Editing an antibody Fv against a Nitrospirota MPN domain-containing protein

Target sequence, possibly one domain of the protein: MLAIPSSIIKDMIAHARELAPHECCGILSGSGGTIAEGYRITNILASLSEQDLKRFDGAKLSDLKRLSPEERSDIAFQMDAREMAMAQRDIRSKSLDLLGFYHSHTFSPARPSQTDITIAMEFESYRAKLNFPEPFHLIISLEHPNQPVVRAYRIQDSLATEVPIHSLP

Starting heavy-chain and light-chain variable domains: VH: EVQLQQSGAELVKPGASVKLSCKASGYTFTSYVMHWVKQRPGQGLEWIGLINPRNGITYYNEKFKTRATLTVDKSSSTAYMQLSSLTSEDSAVYYCARFEIYINGSSLDVWGTGTTVTVSS VL: QIVLTQSPALMAASPGEKVTITCSVSSSSVSGHLHWYQQKSETSPKPWIYGTSNLASGVPIRFSGSGSGTSYSLTISSLEAEDAATYYCQQNYGMTFTFGGGTKLEIK

Computed backbone of the complex, before any changes:
């Protein structure tokens, strides 16, 4: 179970709506399965070179290569590394953990893609070896814009397992 | 300001041991991994090992595994490297360096001032 | 083990010239885990480029990094005198940490 203040859930949904049709992204701080703060991070995918897109593979890479830079951010995201570093340092200054990553899906359900799983597994290999806290992976779906869906997952062994969200007042 | 302040130069005899210190300030010590790196005069950089100050987990380069010991003191935000059975090949500058795990494509983002160890008979 | 081979070991160039330093890697598995450091005489190394192409804080925009698979490069679009230094590539895939042998860049 993942406990999240309702204000943070609302802010993630607002972030997704403000950036639509582009995917939004961000990180969450917390401790012991309870989220404390959210950090909006700029999606820089539109500014990446074609060489930088090689981190994506399979059908996703084919799709991205066919699209203009601006259109690419509608179906994928890349967090600004400097903003991530600043946010993580702020989290550490408050003696909290990086406890979650979130991004939006404008045109698909709140389920991790194979690309999402692959990226999460790269992070997990470092995290697990050093025994840092396991993060939650959150997806905000605007597939039905009037009925946003927020779901949370654990991603281990290349498998995504849904975790119930408990909204806090 | 983030700083890694290393202990002063050491002059030691072959066969002895040395314990180098690296005091961290300006950040939460237990939230970052600490690495140790060797640089012989006029030569490149060689990784010795790492320690996670949060839980004491260590990993070593096989070349150093039997002679190097990495430890931390959380209360003083200080990392230590002890190197035993010193030979002239151990005469070098030793750096501590901080590793930030949660950044995509993490690197060694802050380096210590370095400690020169001279092994002479 | 993963071996990083830098080329050239030593080079000199004039101010204003484009400079490219290469790092050849024995395994393509390092993708995303290849970094560059700058070291000037008598000082500690400084983070310069991380994750192949991201500039560390304070690094001038004339620097860029690129590469994939087994071939990576650091480029200076217009060399300045302050760029004289030794540059090291480094990888950390799978919690193994290795450095290239370094490229010493001198100004003519």
């Amino acid at each position: 179970m993942l406990a999240i203040p309702s204000s943070i859930i609302k802010d993630m949904i607002a972030h997704a709506r403000e950036l639509a049709p582009h995917e939004c992204c961000g990180i969450l701080s917390g401790s012991g399965g309870t989220i404390a703060e959210g950090y909006r991070i700029t999606n820089i995918l539109a500014s990446l070179s074609e060489q930088d897109l090689k981190r994506f593979d399979g059908a996703k890479l084919s799709d991205l290569k066919r699209l203009s830079p601006e259109e690419r951010s509608d179906i994928a995201f890349q967090m600004d590394a400097r903003e991530m570093a600043m946010a993580q340092r702020d989290i550490r200054s408050k003696s909290l953990d990086l406890l979650g990553f979130y991004h939006s899906h404008t045109f698909s359900p709140a389920r991790p893609s194979q690309t999402d799983i692959t990226i999460a597994m790269e992070f997990e290999s470092y995290r697990a070896k050093l025994n840092f806290p396991e993060p939650f992976h959150l997806i905000i779906s605007l597939e039905h814009p009037n009925q946003p869906v927020v779901r949370a997952y654990r991603i281990q062994d290349s498998l995504a397992t849904e975790v119930p969200i408990h909204s806090l007042p | 300001e983030v700083q890694l302040q290393q202990s002063g130069a050491e002059l030691v005899k072959p066969g002895a041991s040395v314990k180098l210190s690296c005091k961290a300030s300006g950040y939460t010590f237990t939230s970052y991994v600490m690495h140790w790196v060797k640089q012989r005069p006029g030569q490149g950089l060689e990784w010795i090992g790492l320690i996670n100050p949060r839980n004491g987990i260590t990993y070593y380069n096989e070349k150093f595994k039997t002679r190097a010991t990495l430890t931390v003191d959380k209360s003083s935000s200080t990392a230590y490297m002890q190197l035993s059975s010193l030979t002239s090949e151990d005469s070098a500058v030793y750096y501590c360096a901080r590793f930030e795990i949660y950044i995509n494509g993490s690197s060694l983002d802050v380096w210590g001032t370095g400690t020169t160890v001279t092994v002479s008979s | 083990q993963i071996v990083l081979t830098q080329s050239p070991a030593l080079m000199a160039a004039s101010p204003g010239e484009k400079v490219t330093i290469t790092c050849s890697v024995s395994s393509s598995s390092v993708s995303g885990h290849l970094h560059w450091y700058q070291q000037k005489s008598e000082t500690s190394p400084k983070p310069w480029i991380y994750g192949t192409s991201n500039l560390a804080s304070g690094v001038p925009i004339r620097f860029s990094g690129s590469g994939s698979g087994t071939s990576y490069s650091l480029t200076i679009s217009s060399l300045e005198a302050e760029d004289a230094a030794t540059y090291y590539c480094q990888q950390n895939y799978g919690m193994t940490f290795t450095f290239g042998g370094g490229t010493k860049l001198e100004i003519k």

The site is largely helical. At the start, the antibody meets the target's Arg92 on one side and Tyr126, Lys129, Leu130 and Phe132 on the other. Numbering runs sequentially along each chain. All structures and outcomes here are computed, not measured, and real binding may differ.

1. If heavy-chain Tyr59 to Glu is tested, it should come out level with the starting design. This CDR-H2 tyrosine hydrogen-bonds to the backbone of target Lys129, whereas glutamate lies against that lysine and forms a salt bridge. Light-chain Ser68 also picks up target Lys54. One polar contact seems to pay for the other, and the tyrosine stays.

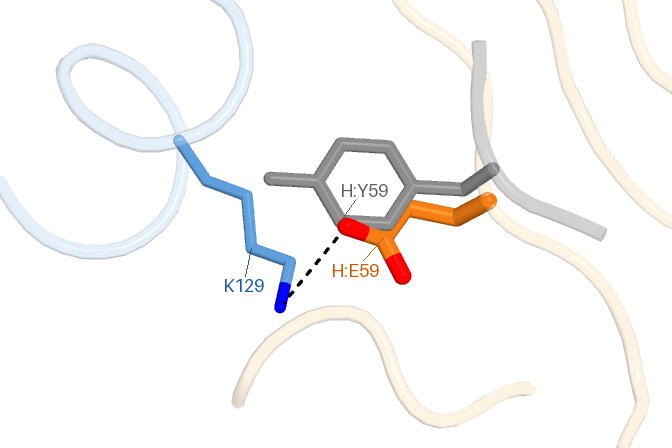
Heavy-chain Tyr59 to Glu beside target Lys129, with the old side chain gray, the new one orange and target residues blue. These views use one predicted model apiece and draw its polar contacts as dashes; the text goes by what most predictions agree on, which may be fewer bonds.

2. With heavy-chain Asn55 to Val, Arg98 to Tyr and Ile101 to Ser, we'd expect much weaker binding than the starting design's. Asn55 hydrogen-bonds to the backbone of target Leu130, Ile101 rests on target Leu130 and Phe132, and Arg98 has no steady contact. The variant cannot be placed reliably. Valine's side chain cannot hydrogen-bond and serine offers little nonpolar surface, but no single edit can be blamed.

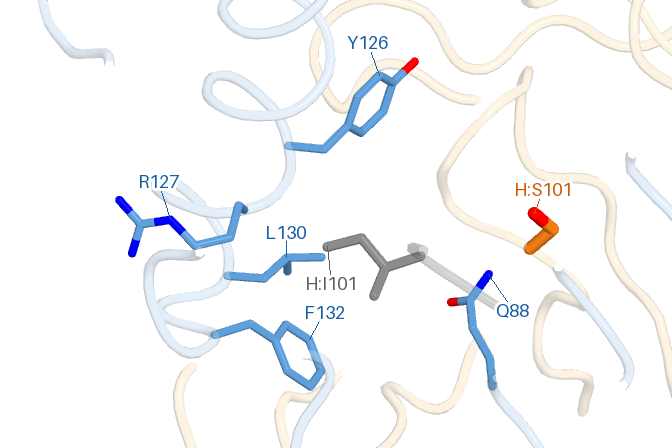
Heavy-chain Ile101 to Ser, laid onto the earlier pose, with target Tyr126, Leu130 and Phe132.

3. Heavy-chain Tyr59 to Arg, with light-chain Ser57 to Lys and Tyr93 to Asn, gives a far looser predicted hold than the starting design. The two light-chain residues originally just graze target Arg82 and Tyr126, respectively, and no dependable pose emerges after the edits. Both new positive charges would sit near basic target residues, Lys129 and Arg82, so repulsion is plausible, though not isolated.

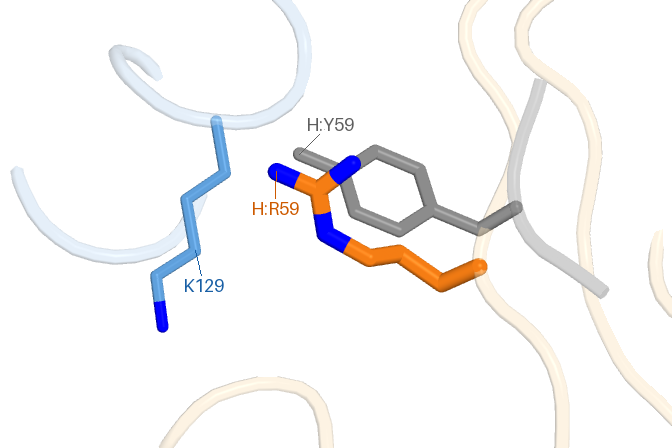
Heavy-chain Tyr59 to Arg beside target Lys129.

4. Heavy-chain Ser31 to Glu should come out behind the starting design. This CDR-H1 serine lies against target Arg92 and hydrogen-bonds to it through its own backbone. Glutamate looks like a natural partner for arginine, yet the variant's pose is uncertain. Perhaps the longer side chain fits poorly, or is repelled by target Asp97.

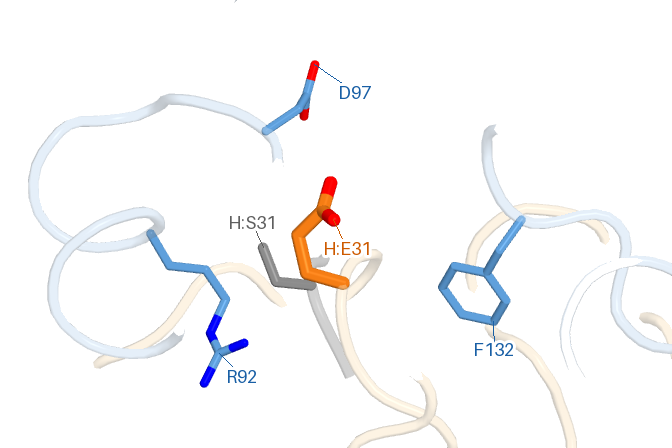
Heavy-chain Ser31 to Glu with target Arg92, Asp97 and Phe132.

5. For heavy-chain Tyr102 to Pro, we'd expect binding on par with the starting design's. The CDR-H3 tyrosine packs against target Gln88, Leu98 and Phe132, while proline only brushes target Phe123 and Tyr126. Heavy-chain Arg54 also loses its contact with target Pro133. The contacts don't explain why this costs so little, and the tyrosine is retained.

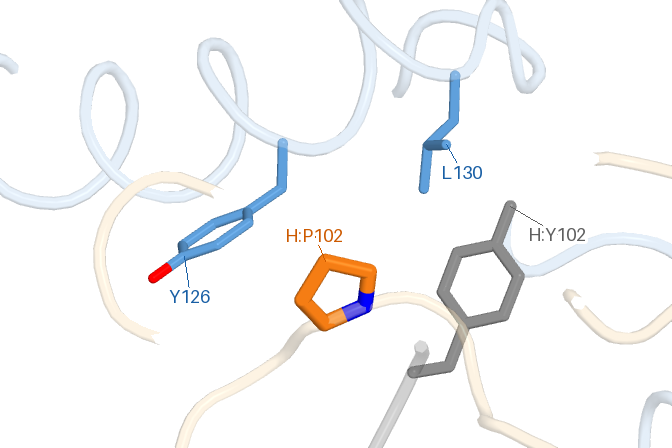
Heavy-chain Tyr102 to Pro, with the old binder laid onto the new pose, near target Tyr126 and Leu130.

6. With heavy-chain Ile101 to Lys, the modelled hold is looser than the starting design's, and the pose is unresolved. The isoleucine's partners, target Leu130 and Phe132, offer nothing to offset a buried charge. Together with the serine in design 2, this suggests the position needs nonpolar bulk.

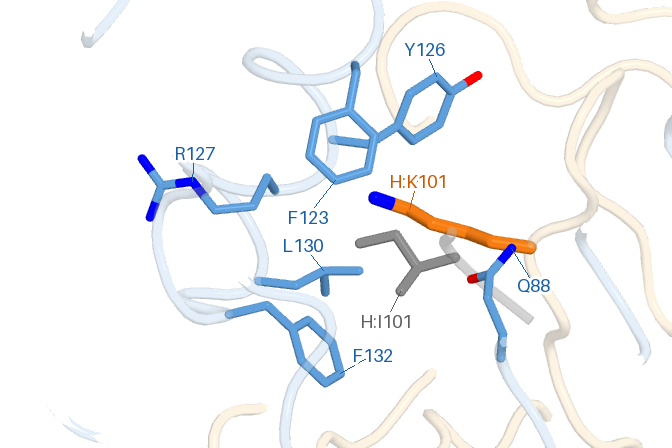
Heavy-chain Ile101 to Lys, laid onto the earlier pose, among target Phe123, Tyr126, Leu130 and Phe132.

7. If heavy-chain Asn52 to Asp is tested, it should fall behind the starting design. This CDR-H2 asparagine hydrogen-bonds to the backbone of target Leu130 and touches target Phe132; the variant has no trustworthy pose. Aspartate keeps the shape but swaps a hydrogen-bond donor for a negative charge, probably a poor match for a backbone carbonyl.

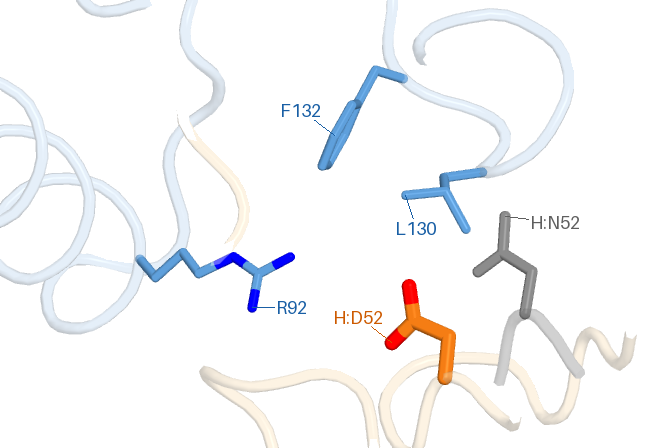
Heavy-chain Asn52 to Asp with target Arg92, Leu130 and Phe132.

8. For heavy-chain Tyr32 to Gln and Phe99 to Tyr, plus light-chain Ser53 to Ala, we'd expect weaker binding than the starting design's. Of the three original residues, only Tyr32 has a steady contact, lying against target Arg92 and hydrogen-bonding to it. Losing that ring may matter, but with three edits and an uncertain pose, the cause stays open.

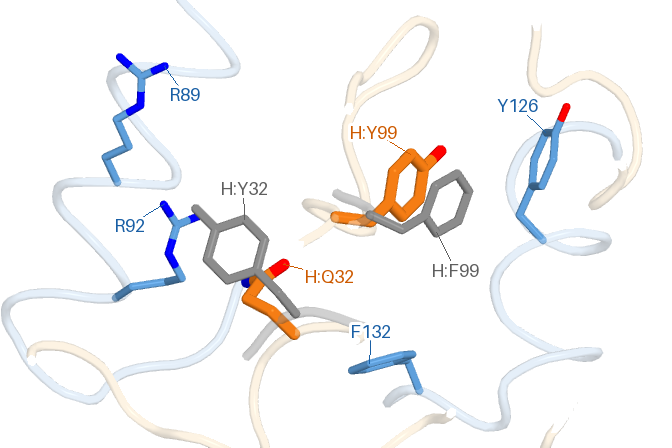
Heavy-chain Tyr32 to Gln and Phe99 to Tyr with target Arg89, Arg92, Tyr126 and Phe132.

9. Light-chain Tyr93 to Phe leaves the predicted hold neither firmer nor looser. Either ring just skims target Tyr126 from CDR-L3, so the hydroxyl appears dispensable. The starting sequence remains the best design so far.

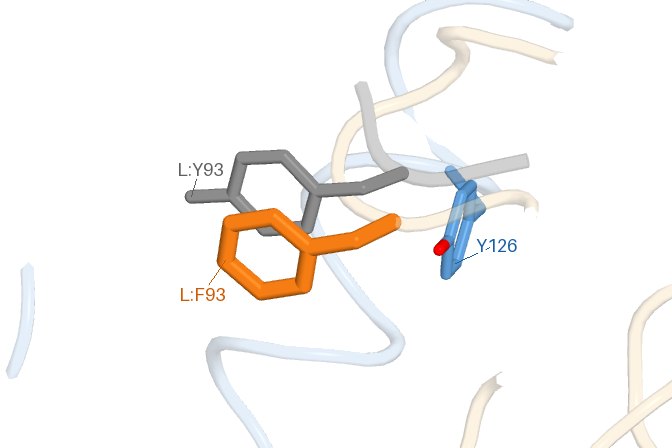
Light-chain Tyr93 to Phe beside target Tyr126.

10. Light-chain His33 to Tyr should come out ahead of the starting design. Both residues pack against target Tyr126 from CDR-L1, but after the edit heavy-chain Phe99 also meets that ring, and light-chain Asn92 gains a further hydrogen bond to it. The larger aromatic seems to help its neighbours close around the target tyrosine. This edit is carried forward.

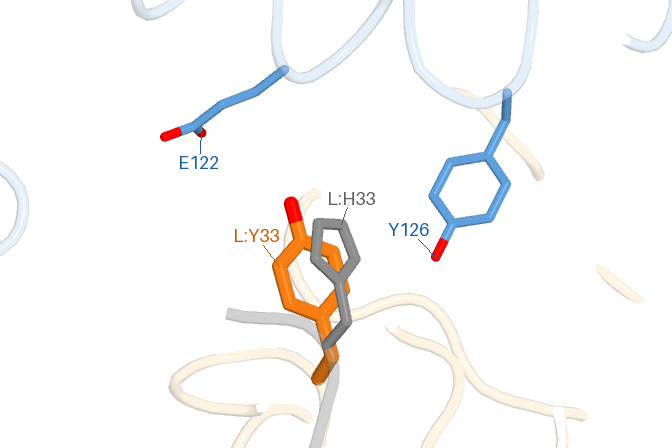
Light-chain His33 to Tyr with target Glu122 and Tyr126.

11. With heavy-chain Glu100 to Asp and Asn104 to Arg, plus light-chain Tyr33 to Lys, we'd expect much stronger binding than design 10's. The pose shifts. In CDR-H3, Asn104 only grazed target Arg55, Gln78 and Ala81, whereas Arg104 forms a salt bridge with target Glu122, lies against Ile119 and hydrogen-bonds through its backbone to Gln78. Light-chain Lys33 trades packing on target Tyr126 for light contact with Glu122, Ser125 and Tyr126.

Meanwhile, heavy-chain Asp100 gives up the glutamate's salt bridges to target Arg89 and Arg92. Heavy-chain Ser31 no longer packs against that Arg92 and Tyr32 lets go of it, while heavy-chain Thr28 settles against it and Arg54 comes close despite the like charge. Positive charge near target Glu122 plausibly outweighs the losses, but the edits cannot be credited separately. All three are kept.

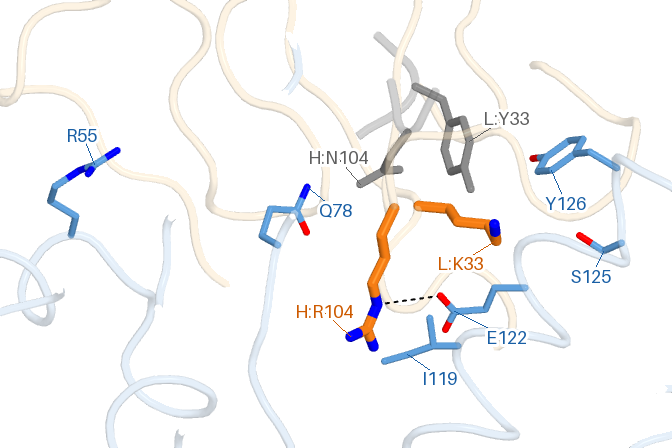
Heavy-chain Asn104 to Arg and light-chain Tyr33 to Lys with target Gln78, Ile119, Glu122, Ser125 and Tyr126.

12. With heavy-chain Phe99 to Glu, the predicted hold is far looser than design 11's, and no reliable pose remains. The phenylalanine packs against target Tyr126. Glutamate removes that ring and probably buries a charge in its place.

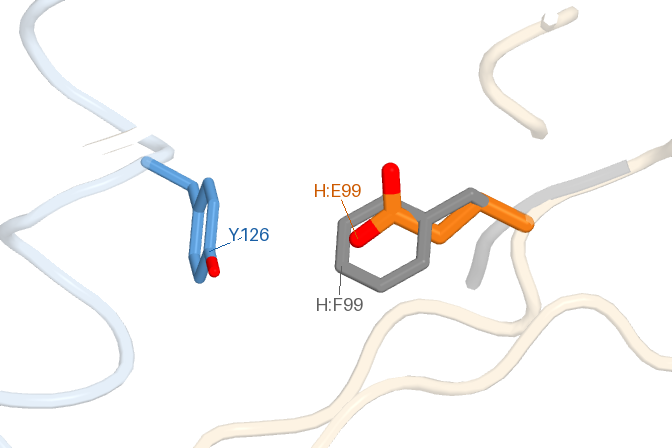
Heavy-chain Phe99 to Glu, laid onto the earlier pose, beside target Tyr126.

13. If heavy-chain Thr28 to Arg, Thr30 to Trp and Arg54 to Trp are tested together, they should land far behind the best design so far. Thr28 rests on target Arg92 and Thr30 grazes it, while Arg54 forms a salt bridge with target Asp97 and touches Pro133. The variant's placement is uncertain. Crowding, repulsion from target Arg92 and the lost salt bridge could all contribute.

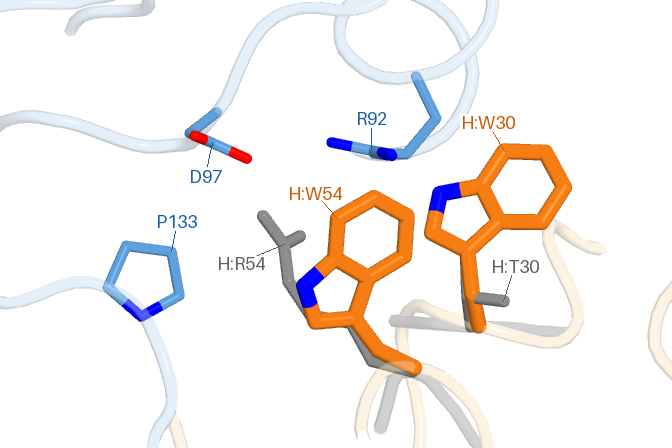
Heavy-chain Arg54 to Trp and Thr30 to Trp, laid onto the earlier pose, with target Arg92, Asp97 and Pro133.

14. For light-chain Lys33 to Ile, we'd expect much weaker binding than design 11's. Lysine only brushes target Glu122, Ser125 and Tyr126, and isoleucine makes no steady contact. Heavy-chain Tyr102 also loses target Met84, and heavy-chain Arg104 loses its hydrogen bond to target Gln78. Histidine, tyrosine and lysine all reach the target with polar-ended side chains, so the short, branched isoleucine may fail to support CDR-H3 here.

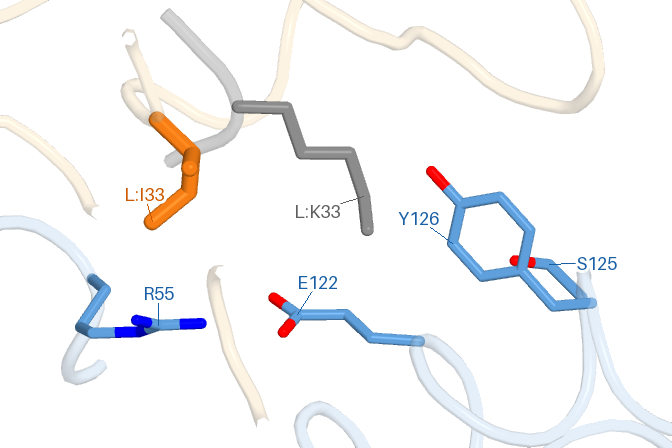
Light-chain Lys33 to Ile with target Arg55, Glu122, Ser125 and Tyr126.

Design 11 is the best overall, with a confidently modelled interface and much stronger predicted binding than the start. It carries heavy-chain Asp100 and Arg104 and light-chain Lys33.

Final sequences: VH: EVQLQQSGAELVKPGASVKLSCKASGYTFTSYVMHWVKQRPGQGLEWIGLINPRNGITYYNEKFKTRATLTVDKSSSTAYMQLSSLTSEDSAVYYCARFDIYIRGSSLDVWGTGTTVTVSS VL: QIVLTQSPALMAASPGEKVTITCSVSSSSVSGKLHWYQQKSETSPKPWIYGTSNLASGVPIRFSGSGSGTSYSLTISSLEAEDAATYYCQQNYGMTFTFGGGTKLEIK

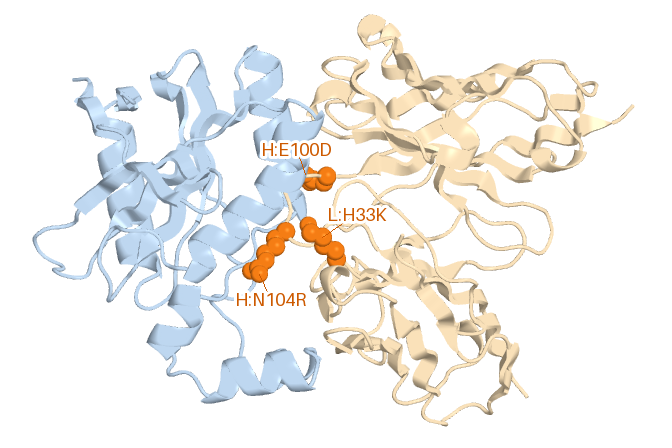
The final complex, with the target pale blue, the binder pale orange and side chains that differ from the start as orange spheres.

The predictions favor nonpolar cover for target Phe123, Tyr126, Leu130 and Phe132. Heavy-chain Phe99 and Ile101 supply it, with light-chain Met95 and Phe97 alongside. Heavy-chain Tyr102 also packs widely, although proline was tolerated there in the starting design. Around this core, they favor neutral hydrogen-bonding residues at heavy-chain 52 and 55 for the target's Leu130 backbone, and tyrosine or glutamate at heavy-chain 59 for target Lys129. The best model also has positive side chains at heavy-chain 104 and light-chain 33 near target Glu122, and at heavy-chain 54 against target Asp97; of these, only light-chain 33 was tested alone.

The predictions argue against the charges tried at heavy-chain 52, 99 and 101, glutamate at heavy-chain 31 and isoleucine at light-chain 33. Salt bridges to target Arg89 and Arg92 appear optional, since the best design does without them.